A glutamate on a strand, its charge set beside a nonpolar patch of valines and a proline, marks this site on an ester cyclase from Chloroflexota. The binder is an antibody Fv. All structures here are modeled, and the effects on binding are estimates that no experiment has checked.

Target sequence: MAPGRGRKMSKENKDIVRRFLTELQNNKNLEIINELVSDDFVGHTAEIRGTAELKKVVGDNLSAFPVATITIEAQASEDDLVFTRYTTEGVHEGVYRGVAPTMEPVSYTVDTIHHLAGGKITEGWRIVDRLDIVHQIGAVT

Starting antibody: VH: QVQLVQSGAEVKKPGASVKVSCETSGYTFTDYGISWVRQAPGHGLEWMGWIKPDNGTTNYAQKLQGRVTMTTDTSTSTAYMELRSLRSDDTAVYYCARVKGLFMKLDYWGQGTLVTVSS VL: DIQMTQSPSSVSASVGDRVTITCRASQGVRSWLAWFQHKPGKAPKLLIYAAKRLQSGVPSRFSGSGSGTDFTLTISSLQPEDFATYYCQQNDDKRLTFGQGTRLEIK

Predicted structure:
Amino acid sequence: MAPGRGRKMSKENKDIVRRFLTELQNNKNLEIINELVSDDFVGHTAEIRGTAELKKVVGDNLSAFPVATITIEAQASEDDLVFTRYTTEGVHEGVYRGVAPTMEPVSYTVDTIHHLAGGKITEGWRIVDRLDIVHQIGAVT
Amino acid sequence: QVQLVQSGAEVKKPGASVKVSCETSGYTFTDYGISWVRQAPGHGLEWMGWIKPDNGTTNYAQKLQGRVTMTTDTSTSTAYMELRSLRSDDTAVYYCARVKGLFMKLDYWGQGTLVTVSS
Amino acid sequence: DIQMTQSPSSVSASVGDRVTITCRASQGVRSWLAWFQHKPGKAPKLLIYAAKRLQSGVPSRFSGSGSGTDFTLTISSLQPEDFATYYCQQNDDKRLTFGQGTRLEIK
Repeated sequence: MAPGRGRKMSKENKDIVRRFLTELQNNKNLEIINELVSDDFVGHTAEIRGTAELKKVVGDNLSAFPVATITIEAQASEDDLVFTRYTTEGVHEGVYRGVAPTMEPVSYTVDTIHHLAGGKITEGWRIVDRLDIVHQIGAVT
Repeated sequence: QVQLVQSGAEVKKPGASVKVSCETSGYTFTDYGISWVRQAPGHGLEWMGWIKPDNGTTNYAQKLQGRVTMTTDTSTSTAYMELRSLRSDDTAVYYCARVKGLFMKLDYWGQGTLVTVSS
Repeated sequence: DIQMTQSPSSVSASVGDRVTITCRASQGVRSWLAWFQHKPGKAPKLLIYAAKRLQSGVPSRFSGSGSGTDFTLTISSLQPEDFATYYCQQNDDKRLTFGQGTRLEIK
């Protein structure tokens, strides 16, 4: 592979994922999914199939922490994969996994992997320590 | 690795203006805000305002409204604070600080710039 | 404007002591409160954010509590390097108002 081409594709893919995450999470823009995510999307961690299911899952998360902001800490890419670590900060203002709103502040790290093809996100993995979140909102001592 | 490096000390006469620079490195400049905070001799910290480099949005302390302008240059990752119509009670150390996340954490600070206003 | 009032204005304590500094807001600020340490000739340093959350790299002897209008910074076992002025700061209205400061002097 030519060095300049590989580096350009890597930057483009990282920029697409950065834009996806920030529009979705910081601007609450669910319609960004239609623009940047393939109709055939597969979310492996939550067994999501297609963009409609992705919107549903993201919408549910946003309802628990409606005033939430992410900060991207690091990104890396290899071939068609983009790895992103970000921090989410929010306030527990909606139901989270059966726990009624506590108004407690939360701060937690999320790690994602996204596969891209043709400038669109086709697959995703998301890792978060949910026990840590439950501890922060005071539902487990 | 995150650094905020401010311009050097300034001596000004009453009625003049001062523009302090804050050059940042080690992070993505447009992902974070920049806040300016000053401390006059014998006084506590006083918030002056903040700016969001990604869209130029500003918020200024009411006391300084009309006298302060905050700007950024994204090509150099540098923030600027200009204070006009200087008075002797504007003598202070001026700090820039990075603003992170929802809770607006001022997590990294510049070294400070002394501005002395004297006739 | 939201006003932040700290108490006491200064405190003198010995190494190993438990020290408590309070901060009162003129109106409710939820949990949107930070604590800073400021030493002469240095930039301020963030200690606590969101009332209770310890900033990365800050020793665990520092802790914060409170919500609404009344907040507390506690140093569980005072160390010689903790001599400084401490400031609370609210950001509930996106205007980052500081308290007047509490000077901690070590006997």

Numbering is sequential along each chain. Antibody residues are marked VH or VL, and unmarked residues belong to the target.

That glutamate is Glu89, and CDR-H3 initially meets it with VH Leu102, VH Phe103 and a salt bridge from VH Lys105. Each candidate mutates the current lead, the best design so far.

## Candidate 1

What happens with VH Tyr32→His + VH Leu102→Asn, in CDR-H1 and CDR-H3?

Result: Predicted binding is greatly reduced. The tyrosine rests against Thr71, while the leucine covers Val67, Glu89 and Gly90 and makes a backbone hydrogen bond to Glu89. The mutant cannot be placed reliably, but smaller, more polar side chains plausibly sacrifice packing.

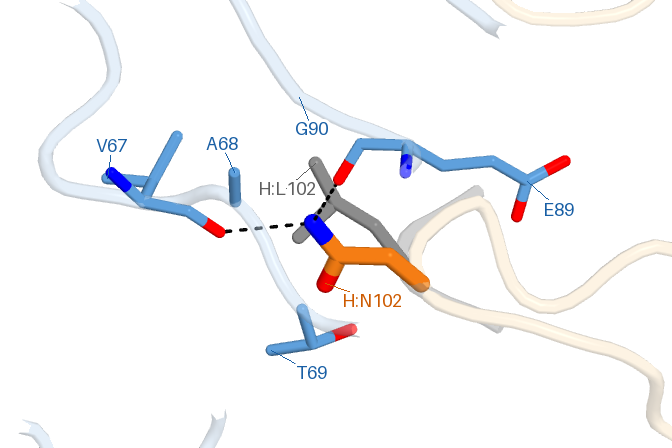
VH Leu102→Asn, with the old side chain gray, the new one orange, and target residues including Val67, Glu89 and Gly90 blue. Each close-up shows one of several predicted models, with close polar atoms joined by dashes; the description keeps to bonds found in a majority of the models.

## Candidate 2

How do the same loops take VH Tyr32→Arg + VH Leu102→Ile + VH Phe103→Tyr?

Result: This candidate is predicted to bind much more weakly, and its pose is uncertain. In the current lead, VH Phe103 lies against Glu89 and Pro105. Adding a hydroxyl there, moving the leucine's branch or putting a charge beside Thr71 could each be responsible.

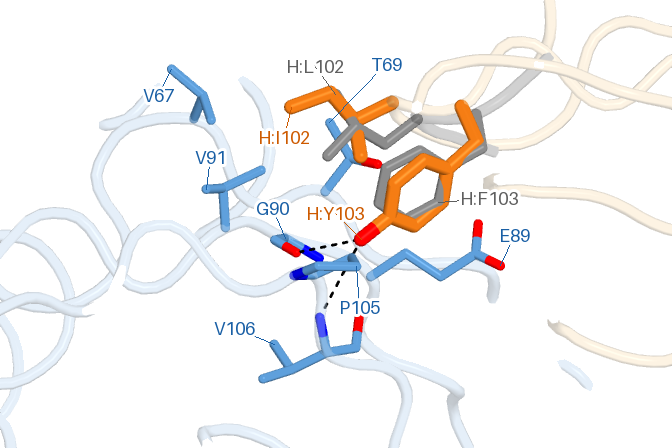
VH Leu102→Ile + VH Phe103→Tyr near Val67, Glu89 and Pro105.

## Candidate 3

What follows from VH Thr28→Asp + VL Arg53→Glu, in CDR-H1 and CDR-L2?

Result: Predicted binding is sharply reduced. VH Thr28 only grazes Arg18, whereas VL Arg53 hydrogen-bonds to Gln136. Aspartate might attract Arg18, but no dependable pose supports that, and a shorter, oppositely charged glutamate may forfeit the Gln136 bond.

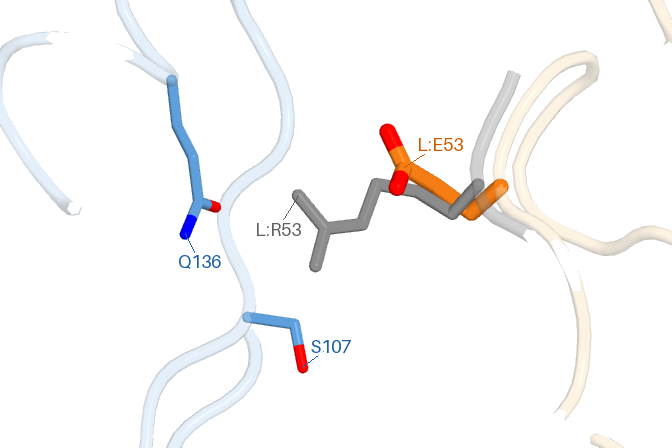
VL Arg53→Glu beside Ser107 and Gln136.

## Candidate 4

How does CDR-H3 respond to VH Gly101→Ser + VH Leu102→Ile?

Result: Much weaker binding is predicted. The glycine brushes Thr71 and Glu89, next to the leucine's backbone bond. The new contacts are unresolved, but serine and beta-branched isoleucine both restrict the backbone more than their predecessors, which may distort the loop.

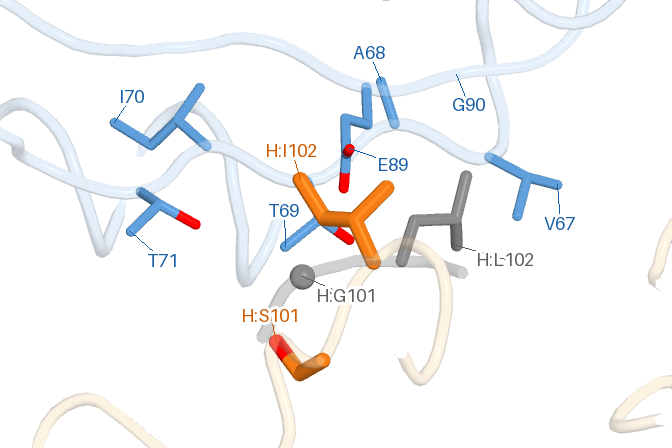
VH Gly101→Ser + VH Leu102→Ile, overlaid on the current lead's pose near Val67, Thr71 and Glu89.

## Candidate 5

What about VH Phe103→Glu + VL Ala50→Gly + VL Arg53→Ile, across CDR-H3 and CDR-L2?

Result: Predicted binding is strongly reduced, with no trustworthy model of the complex. The phenylalanine and alanine both touch Pro105, and the arginine bonds to Gln136. The mutations probably strip away those contacts while bringing a negative charge close to Glu89.

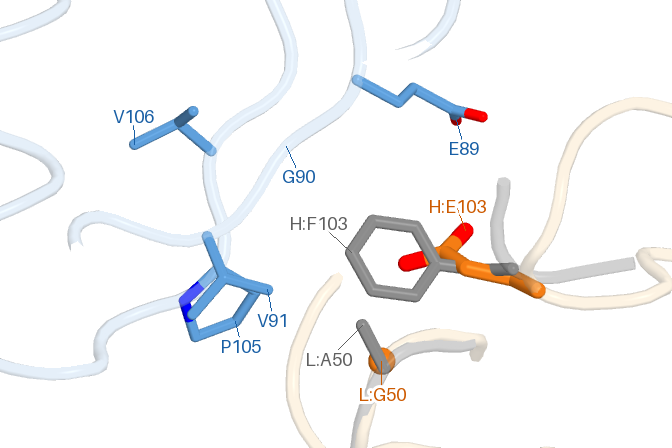
VH Phe103→Glu + VL Ala50→Gly, overlaid on the current lead's pose near Glu89 and Pro105.

## Candidate 6

Where does VL Trp32→Glu + VL Lys52→Tyr, in CDR-L1 and CDR-L2, take the design?

Result: It is predicted to bind far more weakly. The tryptophan lightly touches Val91, and the lysine skims Glu104. No clear pose emerges, though an acid would seem a poor neighbor for valine, and tyrosine removes a charge complementary to Glu104.

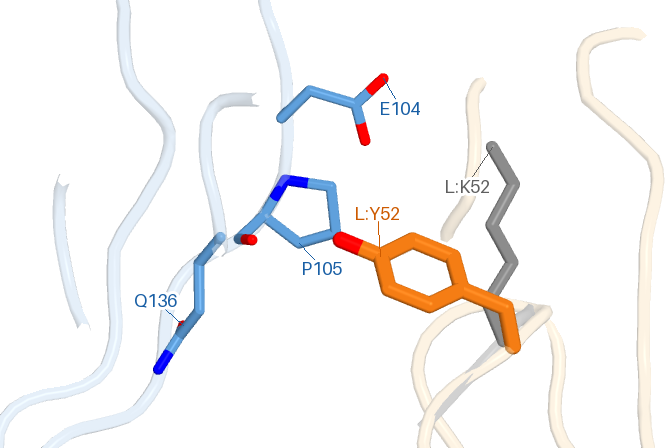
VL Lys52→Tyr, overlaid on the current lead's pose near Glu104, Pro105 and Gln136.

## Candidate 7

What does VL Ser31→Val + VL Trp32→Tyr do in CDR-L1?

Result: Predicted binding is improved, and both mutations carry forward. The serine has no stable contact, but valine settles against Pro105. The tyrosine grazes Val67 as well as Val91. Elsewhere, VH Phe103 gains packing with Val91, and VL Arg53 with Pro105. Fuller coverage of the nonpolar patch likely explains the pair's gain.

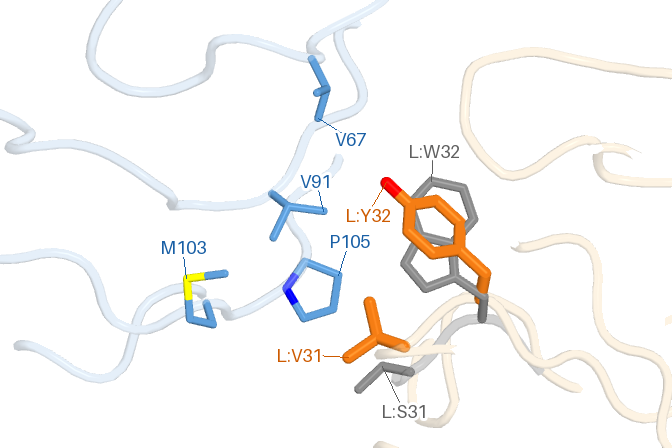
VL Ser31→Val + VL Trp32→Tyr with Val67, Val91, Met103 and Pro105.

## Candidate 8

How does VH Leu102→Asn + VL Lys52→Arg fare, in CDR-H3 and CDR-L2?

Result: Predicted binding is greatly reduced. In the current lead, VL Lys52 now forms a salt bridge with Glu104. Arginine keeps that charge, so suspicion falls on losing the leucine against Val67, although the mutant's placement is too uncertain to tell.

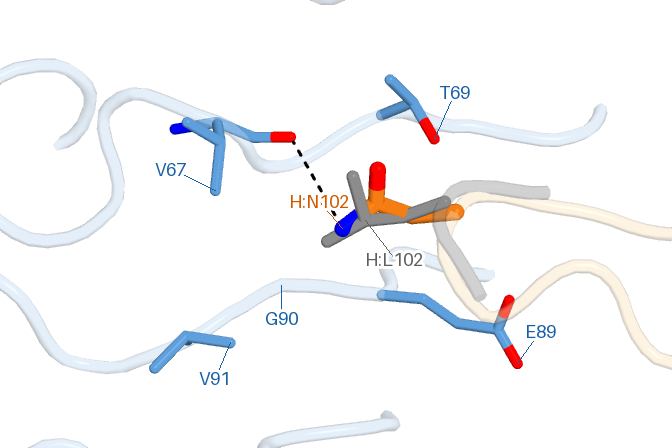
VH Leu102→Asn among Val67, Glu89, Gly90 and Val91.

## Candidate 9

What comes of VH Asp31→Ser + VH Lys100→Arg + VH Phe103→Leu, in CDR-H1 and CDR-H3?

Result: This combination is predicted to bind much more weakly. VH Asp31 pairs with Arg18, VH Lys100 pairs with Glu73, and VH Phe103 spans Glu89, Val91 and Pro105. With no reliable new pose, losing the acid and the broad ring is only a plausible explanation.

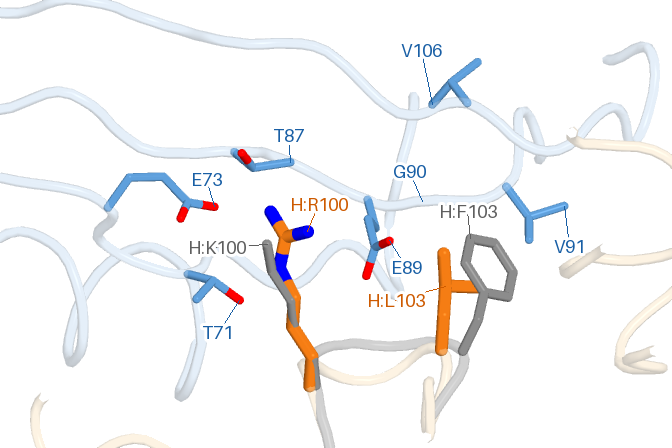
VH Lys100→Arg + VH Phe103→Leu, overlaid on the current lead's pose near Glu73, Glu89 and Val91.

## Candidate 10

What is the effect of VH Tyr32→Val + VL Tyr32→Leu, in each chain's first CDR?

Result: Predicted binding is sharply reduced. Valine scarcely reaches Thr71, leucine loses the light contacts with Val67 and Val91, and VH Phe103 slips off Val91. A new salt bridge from VL Arg30 to Glu93 apparently cannot make up for the two missing rings.

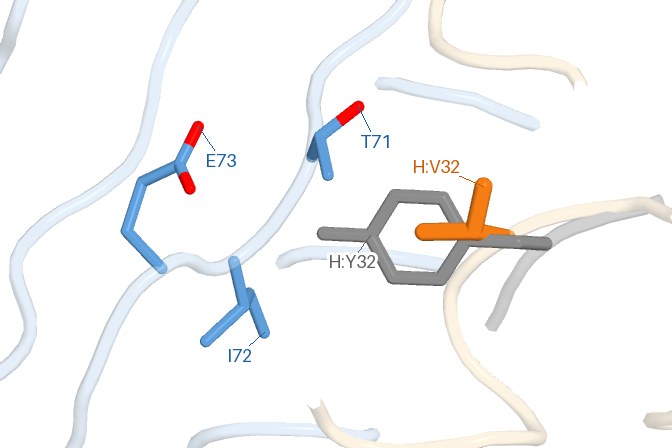
VH Tyr32→Val beside Thr71, Ile72 and Glu73.

## Candidate 11

How does VH Lys52→Tyr + VH Thr57→Glu play out in CDR-H2?

Result: The antibody is predicted to bind more tightly and becomes the current lead. Neither position holds a steady contact with the target before or after, so the contacts do not explain the gain.

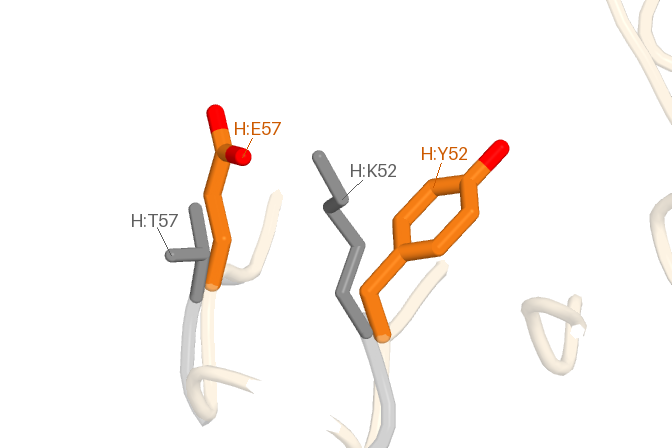
VH Lys52→Tyr + VH Thr57→Glu, with no target residue close enough to draw.

## Candidate 12

What does VH Phe103→Trp + VL Tyr32→Leu bring to CDR-H3 and CDR-L1?

Result: Predicted binding is strongly reduced. Both original rings sit by Val91, and their replacements cannot be located with confidence. Tryptophan may crowd the space between Glu89 and Pro105, while leucine may again fall short of the valines.

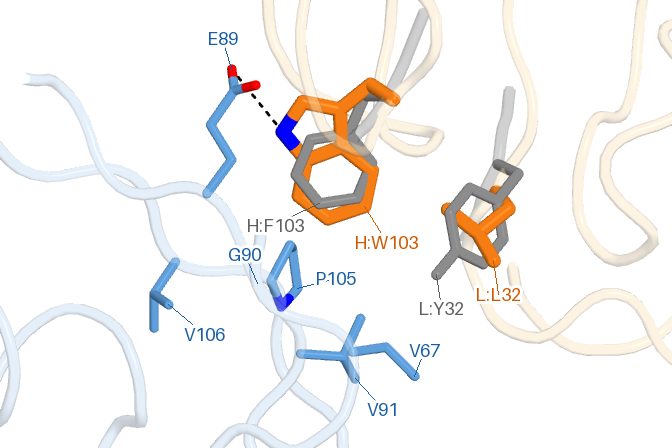
VH Phe103→Trp + VL Tyr32→Leu near Val67, Glu89, Val91 and Pro105.

## Candidate 13

With the CDR-H2 mutations in place, how does VH Leu102→Asn + VL Lys52→Arg fare?

Result: Once more, far weaker binding is predicted. Asparagine keeps the Glu89 contacts and adds a backbone hydrogen bond to Thr69, but gives up Val67 and Gly90, the latter picked up by VH Phe103. Arginine retains the Glu104 salt bridge but loses the lysine's packing against Pro105. The extra hydrogen bond seems not to repay the lost nonpolar contact.

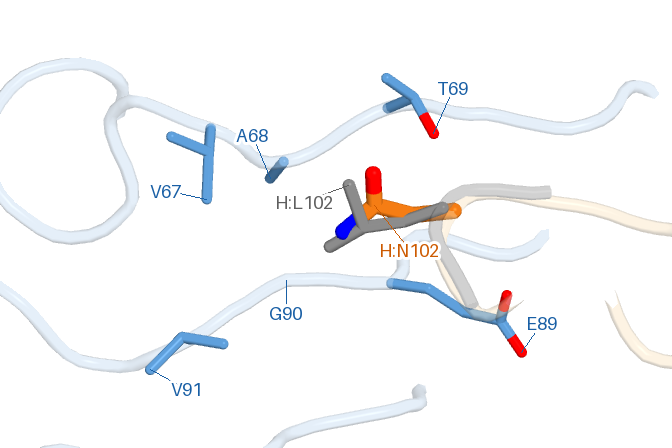
VH Leu102→Asn with Val67, Thr69, Glu89 and Gly90.

## Candidate 14

What happens with VH Lys100→Tyr + VL Tyr32→Phe + VL Arg53→Lys, across CDR-H3, CDR-L1 and CDR-L2?

Result: Predicted binding is improved, and all three mutations are kept. VH Tyr100 stays against Thr71, trading the Glu73 salt bridge for hydrogen bonds to Glu73 and Thr87 and packing with Glu73 and Glu89. VL Phe32 turns a glancing touch on Val91 into close contact.

VL Lys53 keeps the arginine's contact with Pro105, adds Val106 and Ser107, and hydrogen-bonds to Gln136, which the arginine now only leans on. VL Arg30 also pairs with Glu93. The broader interface probably helps, but no single mutation can take the credit.

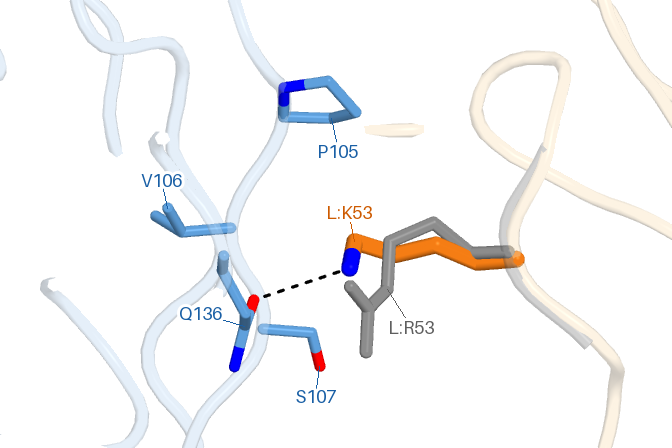
VL Arg53→Lys alongside Pro105, Val106, Ser107 and Gln136.

## Candidate 15

What follows from VL Phe32→Pro + VL Tyr49→Met, in CDR-L1 and the framework?

Result: Predicted binding is greatly reduced, so the current lead stands. Proline meets Pro105 instead of Val91, and methionine loses the tyrosine's faint contacts with Glu89 and Ser107. Although VH Phe103 gains Gly90, VL Val31 leaves Pro105, and the salt bridges from VH Lys105 and VL Arg30 disappear, suggesting a disturbance that spreads across the interface.

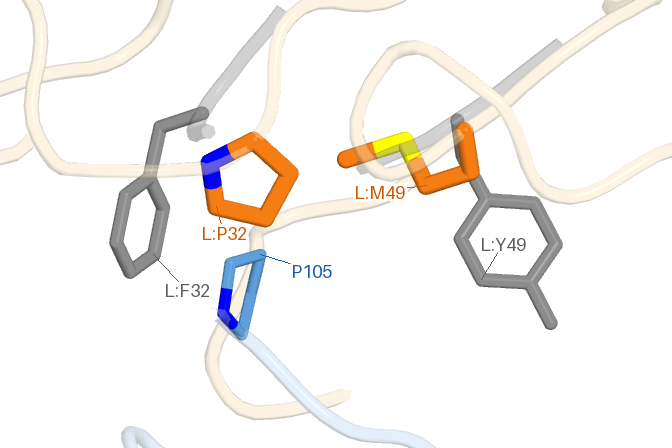
VL Phe32→Pro + VL Tyr49→Met near Pro105, with the current lead overlaid on the new pose.

The best design is candidate 14, which includes the mutations of candidates 7 and 11 and is predicted to bind far more tightly than the starting antibody.

Final antibody: VH: QVQLVQSGAEVKKPGASVKVSCETSGYTFTDYGISWVRQAPGHGLEWMGWIYPDNGETNYAQKLQGRVTMTTDTSTSTAYMELRSLRSDDTAVYYCARVYGLFMKLDYWGQGTLVTVSS VL: DIQMTQSPSSVSASVGDRVTITCRASQGVRVFLAWFQHKPGKAPKLLIYAAKKLQSGVPSRFSGSGSGTDFTLTISSLQPEDFATYYCQQNDDKRLTFGQGTRLEIK

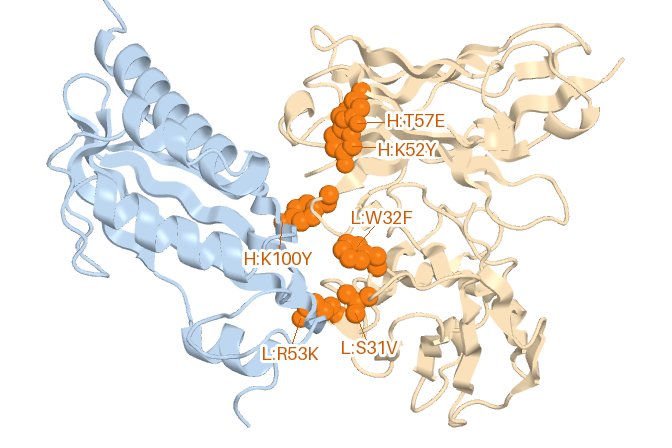
The final complex, with the target pale blue, the antibody pale orange and side chains that differ from the start as orange spheres.

For this target, the predictions favor a CDR-H3 that surrounds Glu89: flexible VH Gly101, nonpolar VH Leu102 and VH Phe103, positive VH Lys105, and VH Tyr100 to combine packing with hydrogen bonds. They also favor rings at VH Tyr32 and VL Phe32 against Thr71 and Val91, with compact VL Val31 and VL Ala50 against Pro105. Around these, VH Asp31, VL Arg30 and VL Lys52 complement Arg18, Glu93 and Glu104, while the long VL Lys53 reaches Gln136.

Because the mutations come in groups, each preference is an inference. Taken together, the predictions argue against reshaping the nonpolar pair in CDR-H3, replacing the flanking rings with nonaromatic residues, or bringing acids near Glu89, Val91 and Pro105.